The starting design was a nanobody that met its target, the clostridial UPF0102 protein Q428_03345, through its CDR3 loop. All structures and outcomes here were computed, and no binding was measured.

Target: MLSRNEVGKFGEKLACDFLIKNGYTILERNFRTRHGEIDIIAKDSDFIAFVEVKTRRSIKFGHPREAVDYFKQTKIKNIAIVYLSRAKLKNLNLRFDVVDIILDNDDKTKSITIIKNAF

Starting nanobody: QVQLQESGGGLVQAGDSLRLSCAASGRTSSINTMGWFRQAPGKEREFVAASSRGTYYADSVKGRFTISRNNAKNTVYLQMNSLKPEDTAVYYCVALRYYVVSPGLSPELFRYWGQGTQVTVSS

Here is the predicted structure of the unmutated complex.
């Protein structure tokens, strides 16, 4: 059984592989600033996609869960501005995507979904 | 808000076909994915089909069911051919504002759900 940290790292690898399979080009992983981190930065067609990876085990009660809360969304948007400034990328189509991964009790992938333009 | 209303369910014999319809009303201009889940007695809700930028099907229905959509009418359809007793379930229409890419969709991704329509397939 994977620890929480191991689940997160496993999920990021699965997300990268799935994004590539679906036509994304990975530009950066774990882009850090003093304000936080963006899990994956990728190109999808004419978009630079800033991708948050959410990996979790099955929901016992089936309750809906927020993919990315408001404060995390704001943080990601601010980090994205830093990335674009440092890379001197301007006049690009930006998008904020989520890869949602649900694992079963044996830590096998139950579902993996790219949610485009999630925020 | 978005409201979803299913129609077209009923009682049929094995091998028959049915066509389900689901009409969306309310703020429908923001809907980018529509689809179907089903729930058999004593079982959890199961993904059936979705129309987003592409179409997606559960393995159990591939080749037998076809999802289609009329965006002008904000309506999604499920053509169910070669029905089997194991297709017996309440079928729920679902909708989501986002485009999604997945080989199989989780029910917690969907914000809007219809009340369901019963499909019963007799052996």
């Amino acid at each position: 059984m994977l620890s929480r940290n191991e689940v997160g790292k496993f999920g990021e690898k699965l997300a990268c592989d799935f994004l590539i399979k679906n036509g994304y080009t990975i530009l950066e992983r774990n882009f850090r600033t003093r304000h936080g981190e963006i899990d994956i930065i990728a190109k999808d067609s004419d978009f630079i996609a800033f991708v948050e990876v959410k990996t979790r085990r099955s929901i016992k009660f089936g309750h809906p869960r927020e993919a990315v809360d408001y404060f995390k969304q704001t943080k990601i948007k601010n980090i994205a501005i830093v990335y674009l400034s440092r890379a001197k990328l301007k006049n690009l189509n930006l998008r904020f995507d989520v890869v949602d991964i649900i694992l079963d009790n044996d830590d096998k992938t139950k579902s993996i979904t790219i949610i485009k333009n999630a925020f | 808000q978005v409201q979803l209303q299913e129609s077209g369910g009923g009682l049929v014999q094995a091998g028959d076909s049915l066509r389900l319809s689901c009409a969306a009303s309310g703020r429908t201009s923001s809907i980018n994915t529509m689809g179907w889940f089903r729930q058999a007695p004593g079982k959890e809700r199961e993904f059936v089909a979705a129309s987003s930028r592409g179409t997606y099907y559960a393995d159990s229905v591939k080749g037998r069911f076809t999802i289609s959509r009329n965006n002008a009418k904000n309506t999604v359809y499920l053509q169910m051919n070669s029905l089997k007793p194991e297709d017996t379930a309440v079928y729920y229409c679902v909708a989501l504002r986002y485009y999604v890419v997945s080989p199989g969709l989780s029910p917690e991704l969907f914000r809007y759900w219809g009340q369901g329509t019963q499909v019963t397939v007799s052996s």

Numbering is sequential along each chain, not an antibody scheme. CDR3 lay along a target strand, with binder Val101 and Tyr99 making backbone hydrogen bonds to target Ile114 and Lys116. Each variant was compared with the reference, the best design so far. Substitutions always refer to the binder.

The first variant combined Y98L, S102I, G104L and L105T. Tyr98 had packed against target Ile115 and Ala118, Ser102 had hydrogen-bonded to target Ile112 and Thr113, and the other two had grazed the strand. It came out far behind in the prediction, with no reliable pose. Larger side chains at 102 and 104 may have crowded the strand.

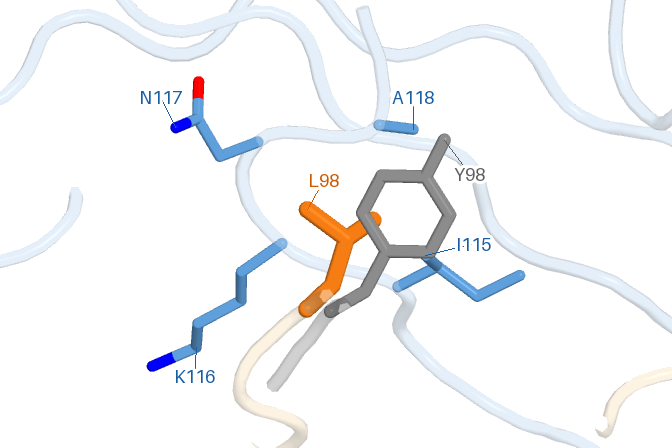
Y98L overlaid on the reference pose near target Ile115 and Ala118, with the old side chain gray, the new one orange and target residues blue. These views use one predicted model apiece and draw its polar contacts as dashes; the description keeps to bonds found in a majority of the models.

Next came P103G, L105E and L109F. Pro103 had rested on target Phe18, while Leu109 and, faintly, Leu105 had touched target Thr113. The prediction put this variant far behind and left its placement uncertain, so the cause was unclear.

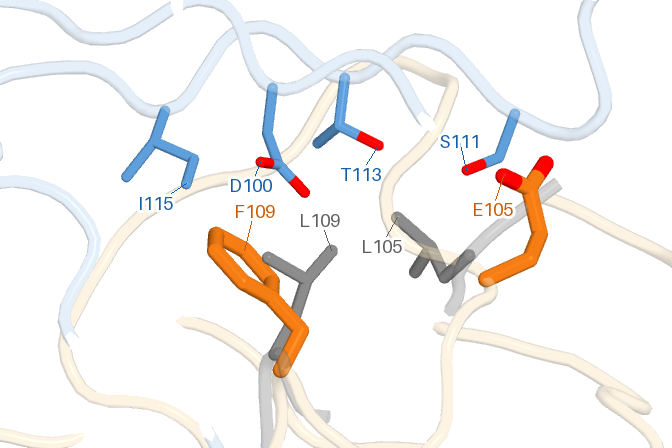
L109F and L105E overlaid on the reference pose near target Thr113 and Ile115.

L105F, S106D and E108D changed peripheral residues: Leu105 had brushed target Thr113, Ser106 target Ile102 and Ser111, and Glu108 the region around target His63. The trio came out far behind, without a dependable pose. Such light contacts did not explain so large a predicted loss.

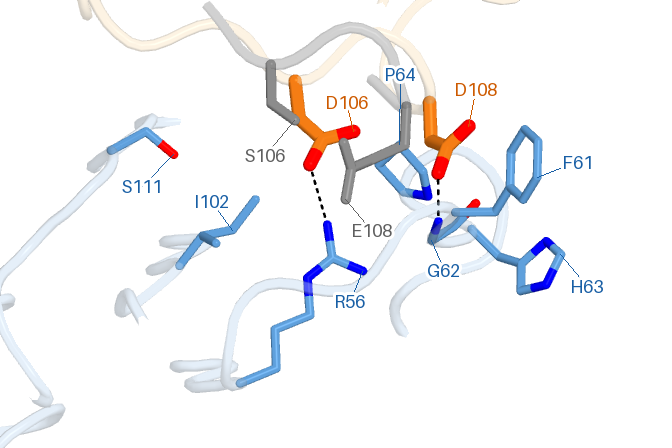
E108D and S106D near target His63, Pro64, Ile102 and Ser111.

Y99E and V101E, at the two residues pairing with the target backbone, were combined with S106Y and E108L at the fringe. This variant also fell far behind in the prediction and found no convincing position. Valine had packed on target Ile114, and a charge probably suited that hydrophobic spot poorly.

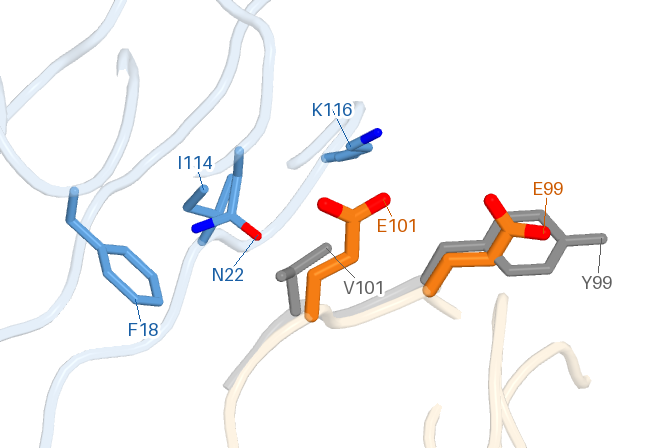
V101E and Y99E overlaid on the reference pose near target Phe18, Ile114 and Lys116.

E108V alone replaced the glutamate that had skimmed target Ile59, His63, Pro64 and Ile102. It came out behind in the prediction, with an uncertain pose. This position may prefer a long polar side chain, though its faint contacts offered little evidence.

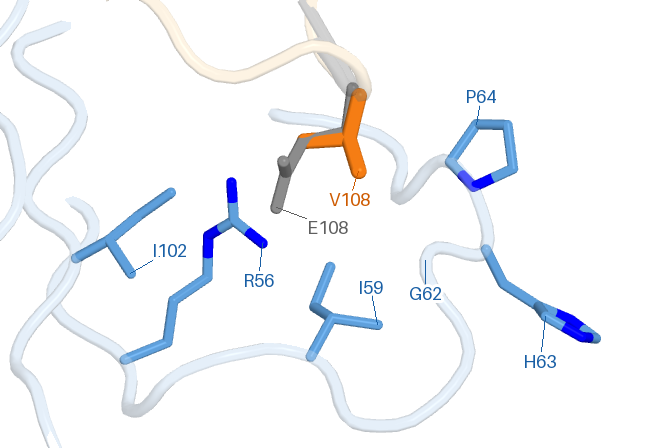
E108V overlaid on the reference pose near target Ile59, His63 and Pro64.

Y99P and V101L revisited the residues bonded to target Lys116 and Ile114, alongside E108Q at the edge. In the prediction they came out far behind, with no settled binding mode. Proline lacks an amide hydrogen and restricts the backbone, so it plausibly disrupted the pairing.

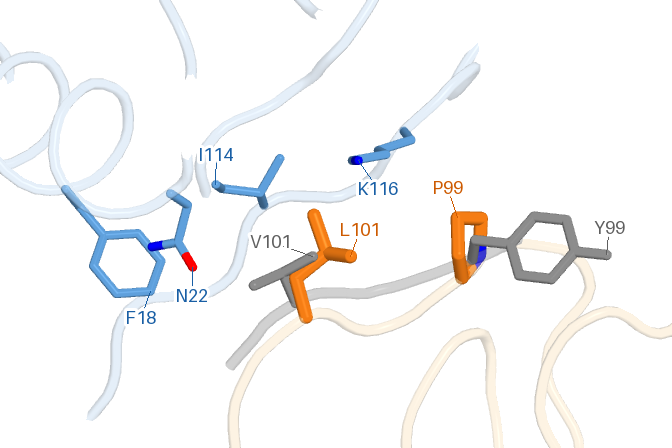
V101L and Y99P overlaid on the reference pose near target Ile114 and Lys116.

G104N added a side chain where glycine had only grazed target Ser111 and Thr113. The variant came out ahead in the prediction and became the reference. Asn104 made just light contact with target Lys110 and Ser111, but binder Val100 now packed on target Ile115. The lone substitution may therefore have helped indirectly, by adjusting how the loop sat.

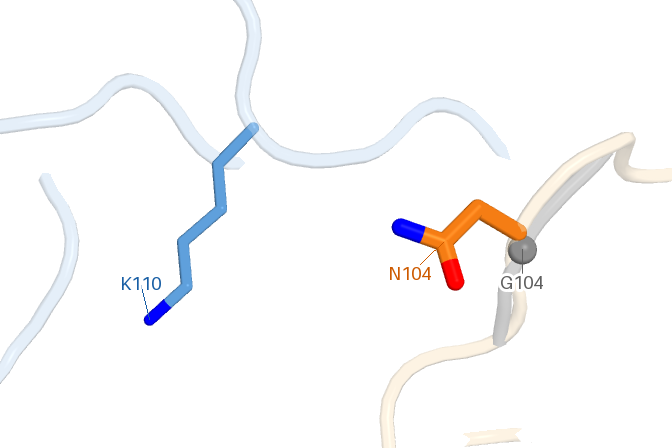
G104N beside target Lys110.

On this background, R97K, V101Y and N104Y were made together. Arg97 had brushed target Ala118, Val101 had nestled against target Phe18, Asn22 and Ile114, and Asn104 had sat lightly by target Lys110. The result was far behind in the prediction and could not be placed reliably. Tyrosine was perhaps too large for the space valine had filled.

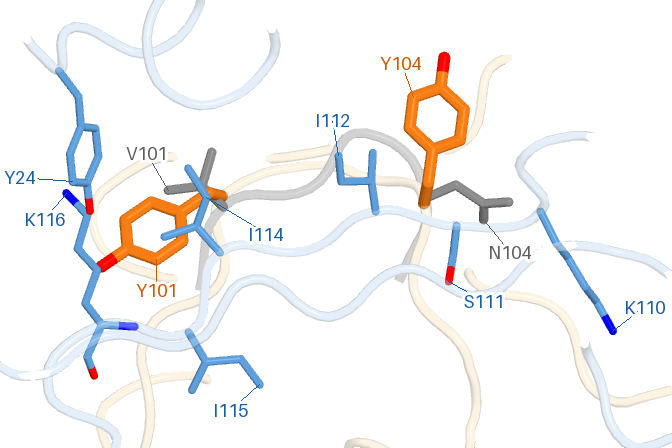
V101Y and N104Y overlaid on the reference pose near target Lys110, Ser111 and Ile114.

R97S, E108P and L109F followed. Besides Arg97's faint contact, Glu108 had by now settled against target Gly62, and Leu109 lay on target Thr113. The prediction left this variant far behind, its pose unresolved. Proline could have distorted the loop, or phenylalanine could have fitted poorly.

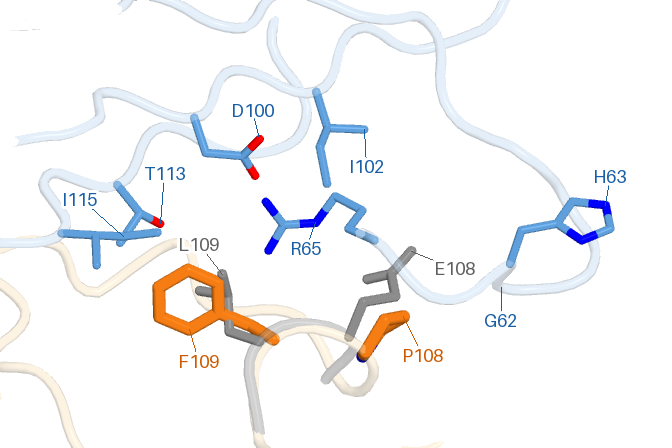
L109F and E108P overlaid on the reference pose near target Gly62, His63 and Thr113.

Another variant joined R53S in CDR2 with L96S, V101I and S106Q. Arg53 and Leu96 had made no consistent target contact, Val101 had occupied the site by target Phe18, and Ser106 had skimmed target Ile102 and Ser111. It came out ahead in the prediction, and all four substitutions were carried forward.

Ile101 retained valine's contacts and also reached target Lys116. Gln106 packed on target Ile102 and Ser111, hydrogen-bonding to the latter. Binder Tyr99 and Leu109 gained packing on target Lys116 and Ile115, respectively, while the new serines stayed clear of the target. Isoleucine extends valine while keeping its strand-friendly β-branch, and glutamine reaches farther than serine, so both were plausible contributors, though neither was tested alone.

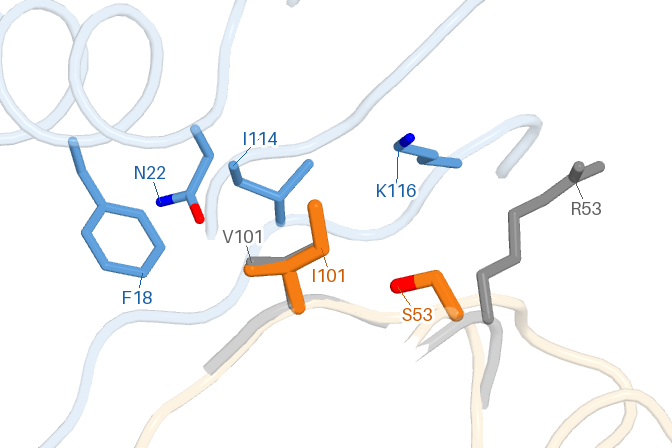
V101I and R53S, with target Phe18, Asn22, Ile114 and Lys116.

R97T, V100Y and L109I were then tried. Arg97 had remained marginal, whereas Val100 had packed on target Thr113 and Ile115, and Leu109 on that same isoleucine. Against the new reference they came out far behind in the prediction, with no trustworthy pose. The shared hydrophobic patch may have been sensitive to side-chain size and shape.

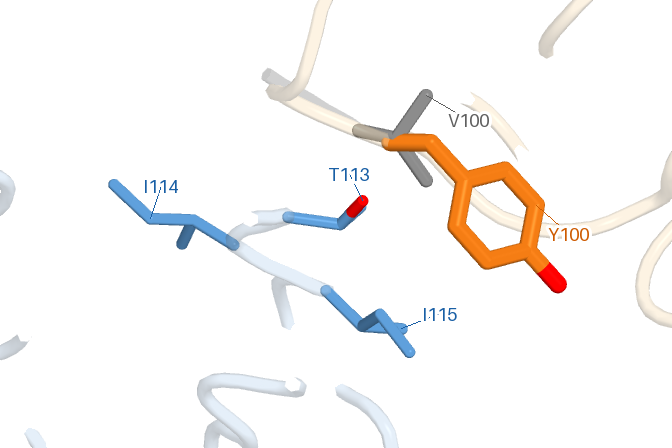
V100Y overlaid on the reference pose near target Thr113 and Ile115.

R97P, Y98S and S102Y altered Arg97 and Tyr98, both by target Ala118, and Ser102, bonded to target Ile112 and Thr113. This set finished far behind in the prediction and lacked a clear pose. Losing the ring that covered target Ile115 and adding one close to the strand were both possible causes.

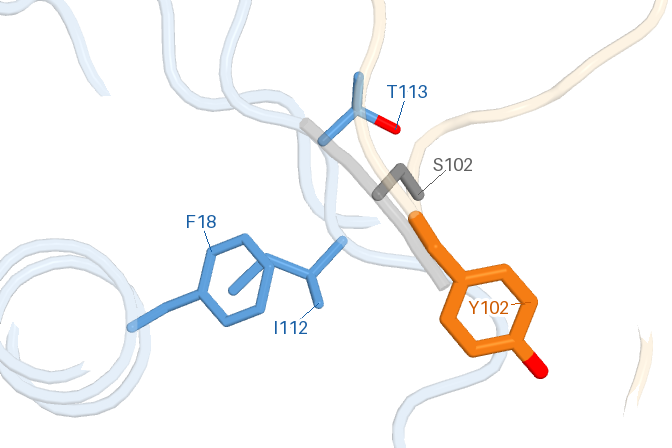
S102Y overlaid on the reference pose near target Phe18, Ile112 and Thr113.

R97F, Y99I, S102R and P103L replaced residues that had touched target Ala118, Lys116, Thr113 and Phe18, respectively. The variant came out far behind, and the prediction gave it no firm position. Like the isoleucine and tyrosine tried earlier at 102, arginine may have needed too much room.

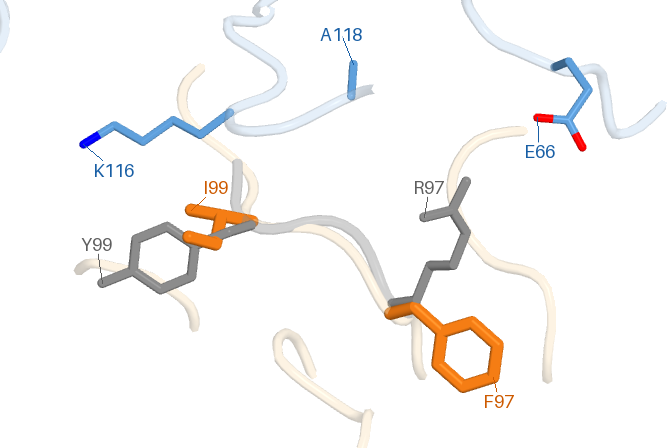
Y99I and R97F overlaid on the reference pose near target Glu66, Lys116 and Ala118.

V100E, N104D, Q106R and L109F came next. Val100 and Leu109 had flanked target Ile115, Asn104 had by now formed a hydrogen bond to the backbone of target Lys110, and Gln106 had one to target Ser111. Again the prediction placed the variant far behind, without a credible pose. Glutamate would put charge on a hydrophobic patch, and aspartate lacks asparagine's side-chain hydrogen donor, so either might have hurt.

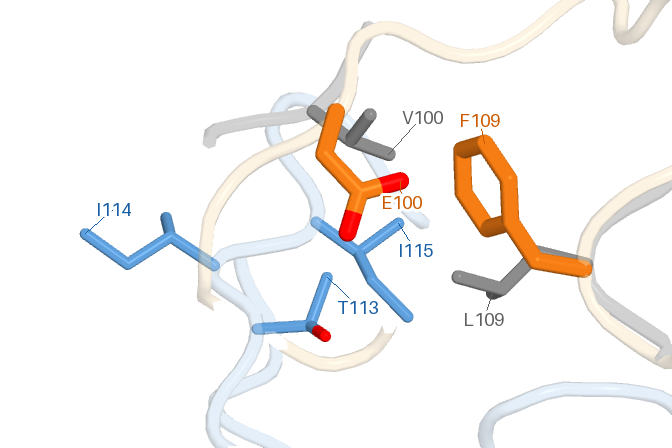
V100E and L109F overlaid on the reference pose near target Thr113 and Ile115.

Y99P, I101L, Q106S and E108Q changed both backbone-pairing residues, the glutamine on target Ile102 and Ser111, and Glu108, which in this reference formed a salt bridge with target Arg56. They came out far behind in the prediction, with the pose in doubt. Proline at 99 and leucine at 101 had appeared together in an earlier setback, suggesting that one or both disturbed the pairing.

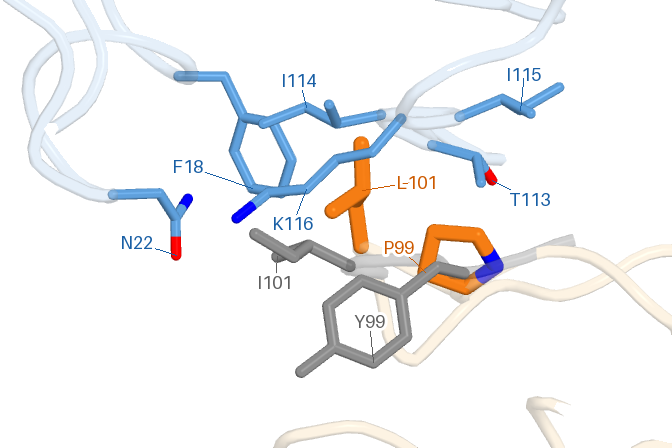
I101L and Y99P overlaid on the reference pose near target Phe18, Ile114 and Lys116.

S102G, P103N and E108Q replaced the serine bonded to target Ile112 and Thr113, the proline on target Phe18, and the glutamate paired with target Arg56. This variant came out ahead in the prediction and became the reference.

Gly102 only brushed target Phe18 and Ile112, Asn103 had no lasting contact, and Gln108 grazed target Gly62 and His63. Binder Val100 lost its packing on target Thr113, and Gln106 its packing on target Ser111, but binder Leu105 and Asn104 took up those respective surfaces. The contacts did not readily explain the gain; a more flexible turn may have let its neighbors settle closer.

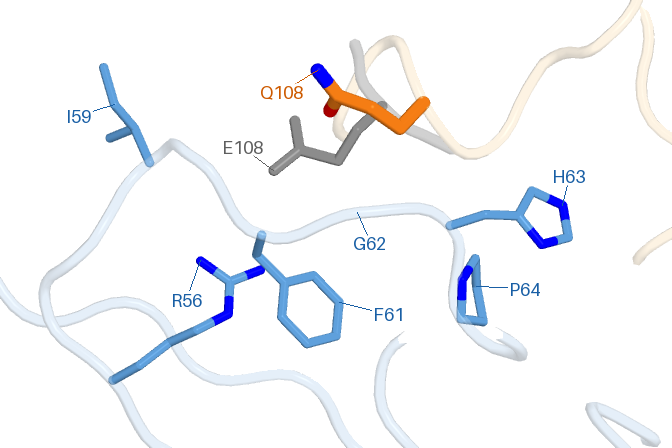
E108Q near target Arg56, Gly62 and His63.

This was the best design overall, far ahead of the start in the prediction and with a confidently modelled interface. It carried R53S, L96S, V101I, S102G, P103N, G104N, S106Q and E108Q.

Final nanobody: QVQLQESGGGLVQAGDSLRLSCAASGRTSSINTMGWFRQAPGKEREFVAASSSGTYYADSVKGRFTISRNNAKNTVYLQMNSLKPEDTAVYYCVASRYYVIGNNLQPQLFRYWGQGTQVTVSS

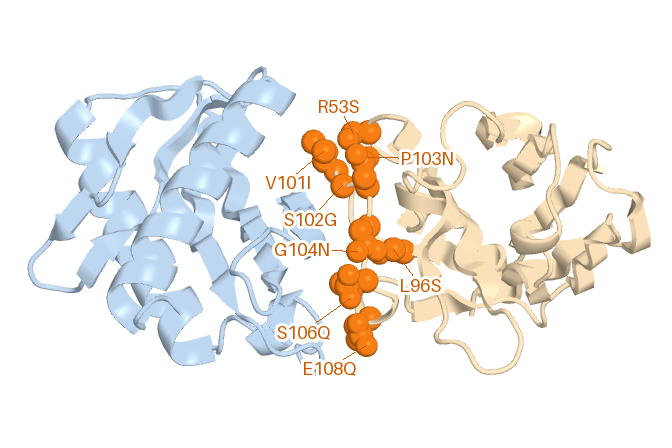
The final complex, with the target pale blue, the binder pale orange and side chains that differ from the start as orange spheres.

The predictions favored a CDR3 that paired its backbone with target Ile114 and Lys116 through binder positions 101 and 99. Position 101 suited a β-branched hydrophobic residue against target Phe18, Asn22 and Ile114. Binder Tyr98, Val100 and Leu109 covered target Ile115, Tyr99 lay on target Lys116, and Leu105 on target Thr113. Farther along the loop, the preferred pattern was a small residue at 102, asparagine at 104 bonding to the backbone of target Lys110, and glutamine at 106 reaching target Ile102. Binder Arg97 sat near the like-charged target Arg65, yet every variant replacing it fell behind.

The predictions argued against valine at 108 and, less directly because those substitutions came in groups, against proline at 99, charge or aromatic rings at 100 and 101, bulk at 102 and 104, and phenylalanine at 109.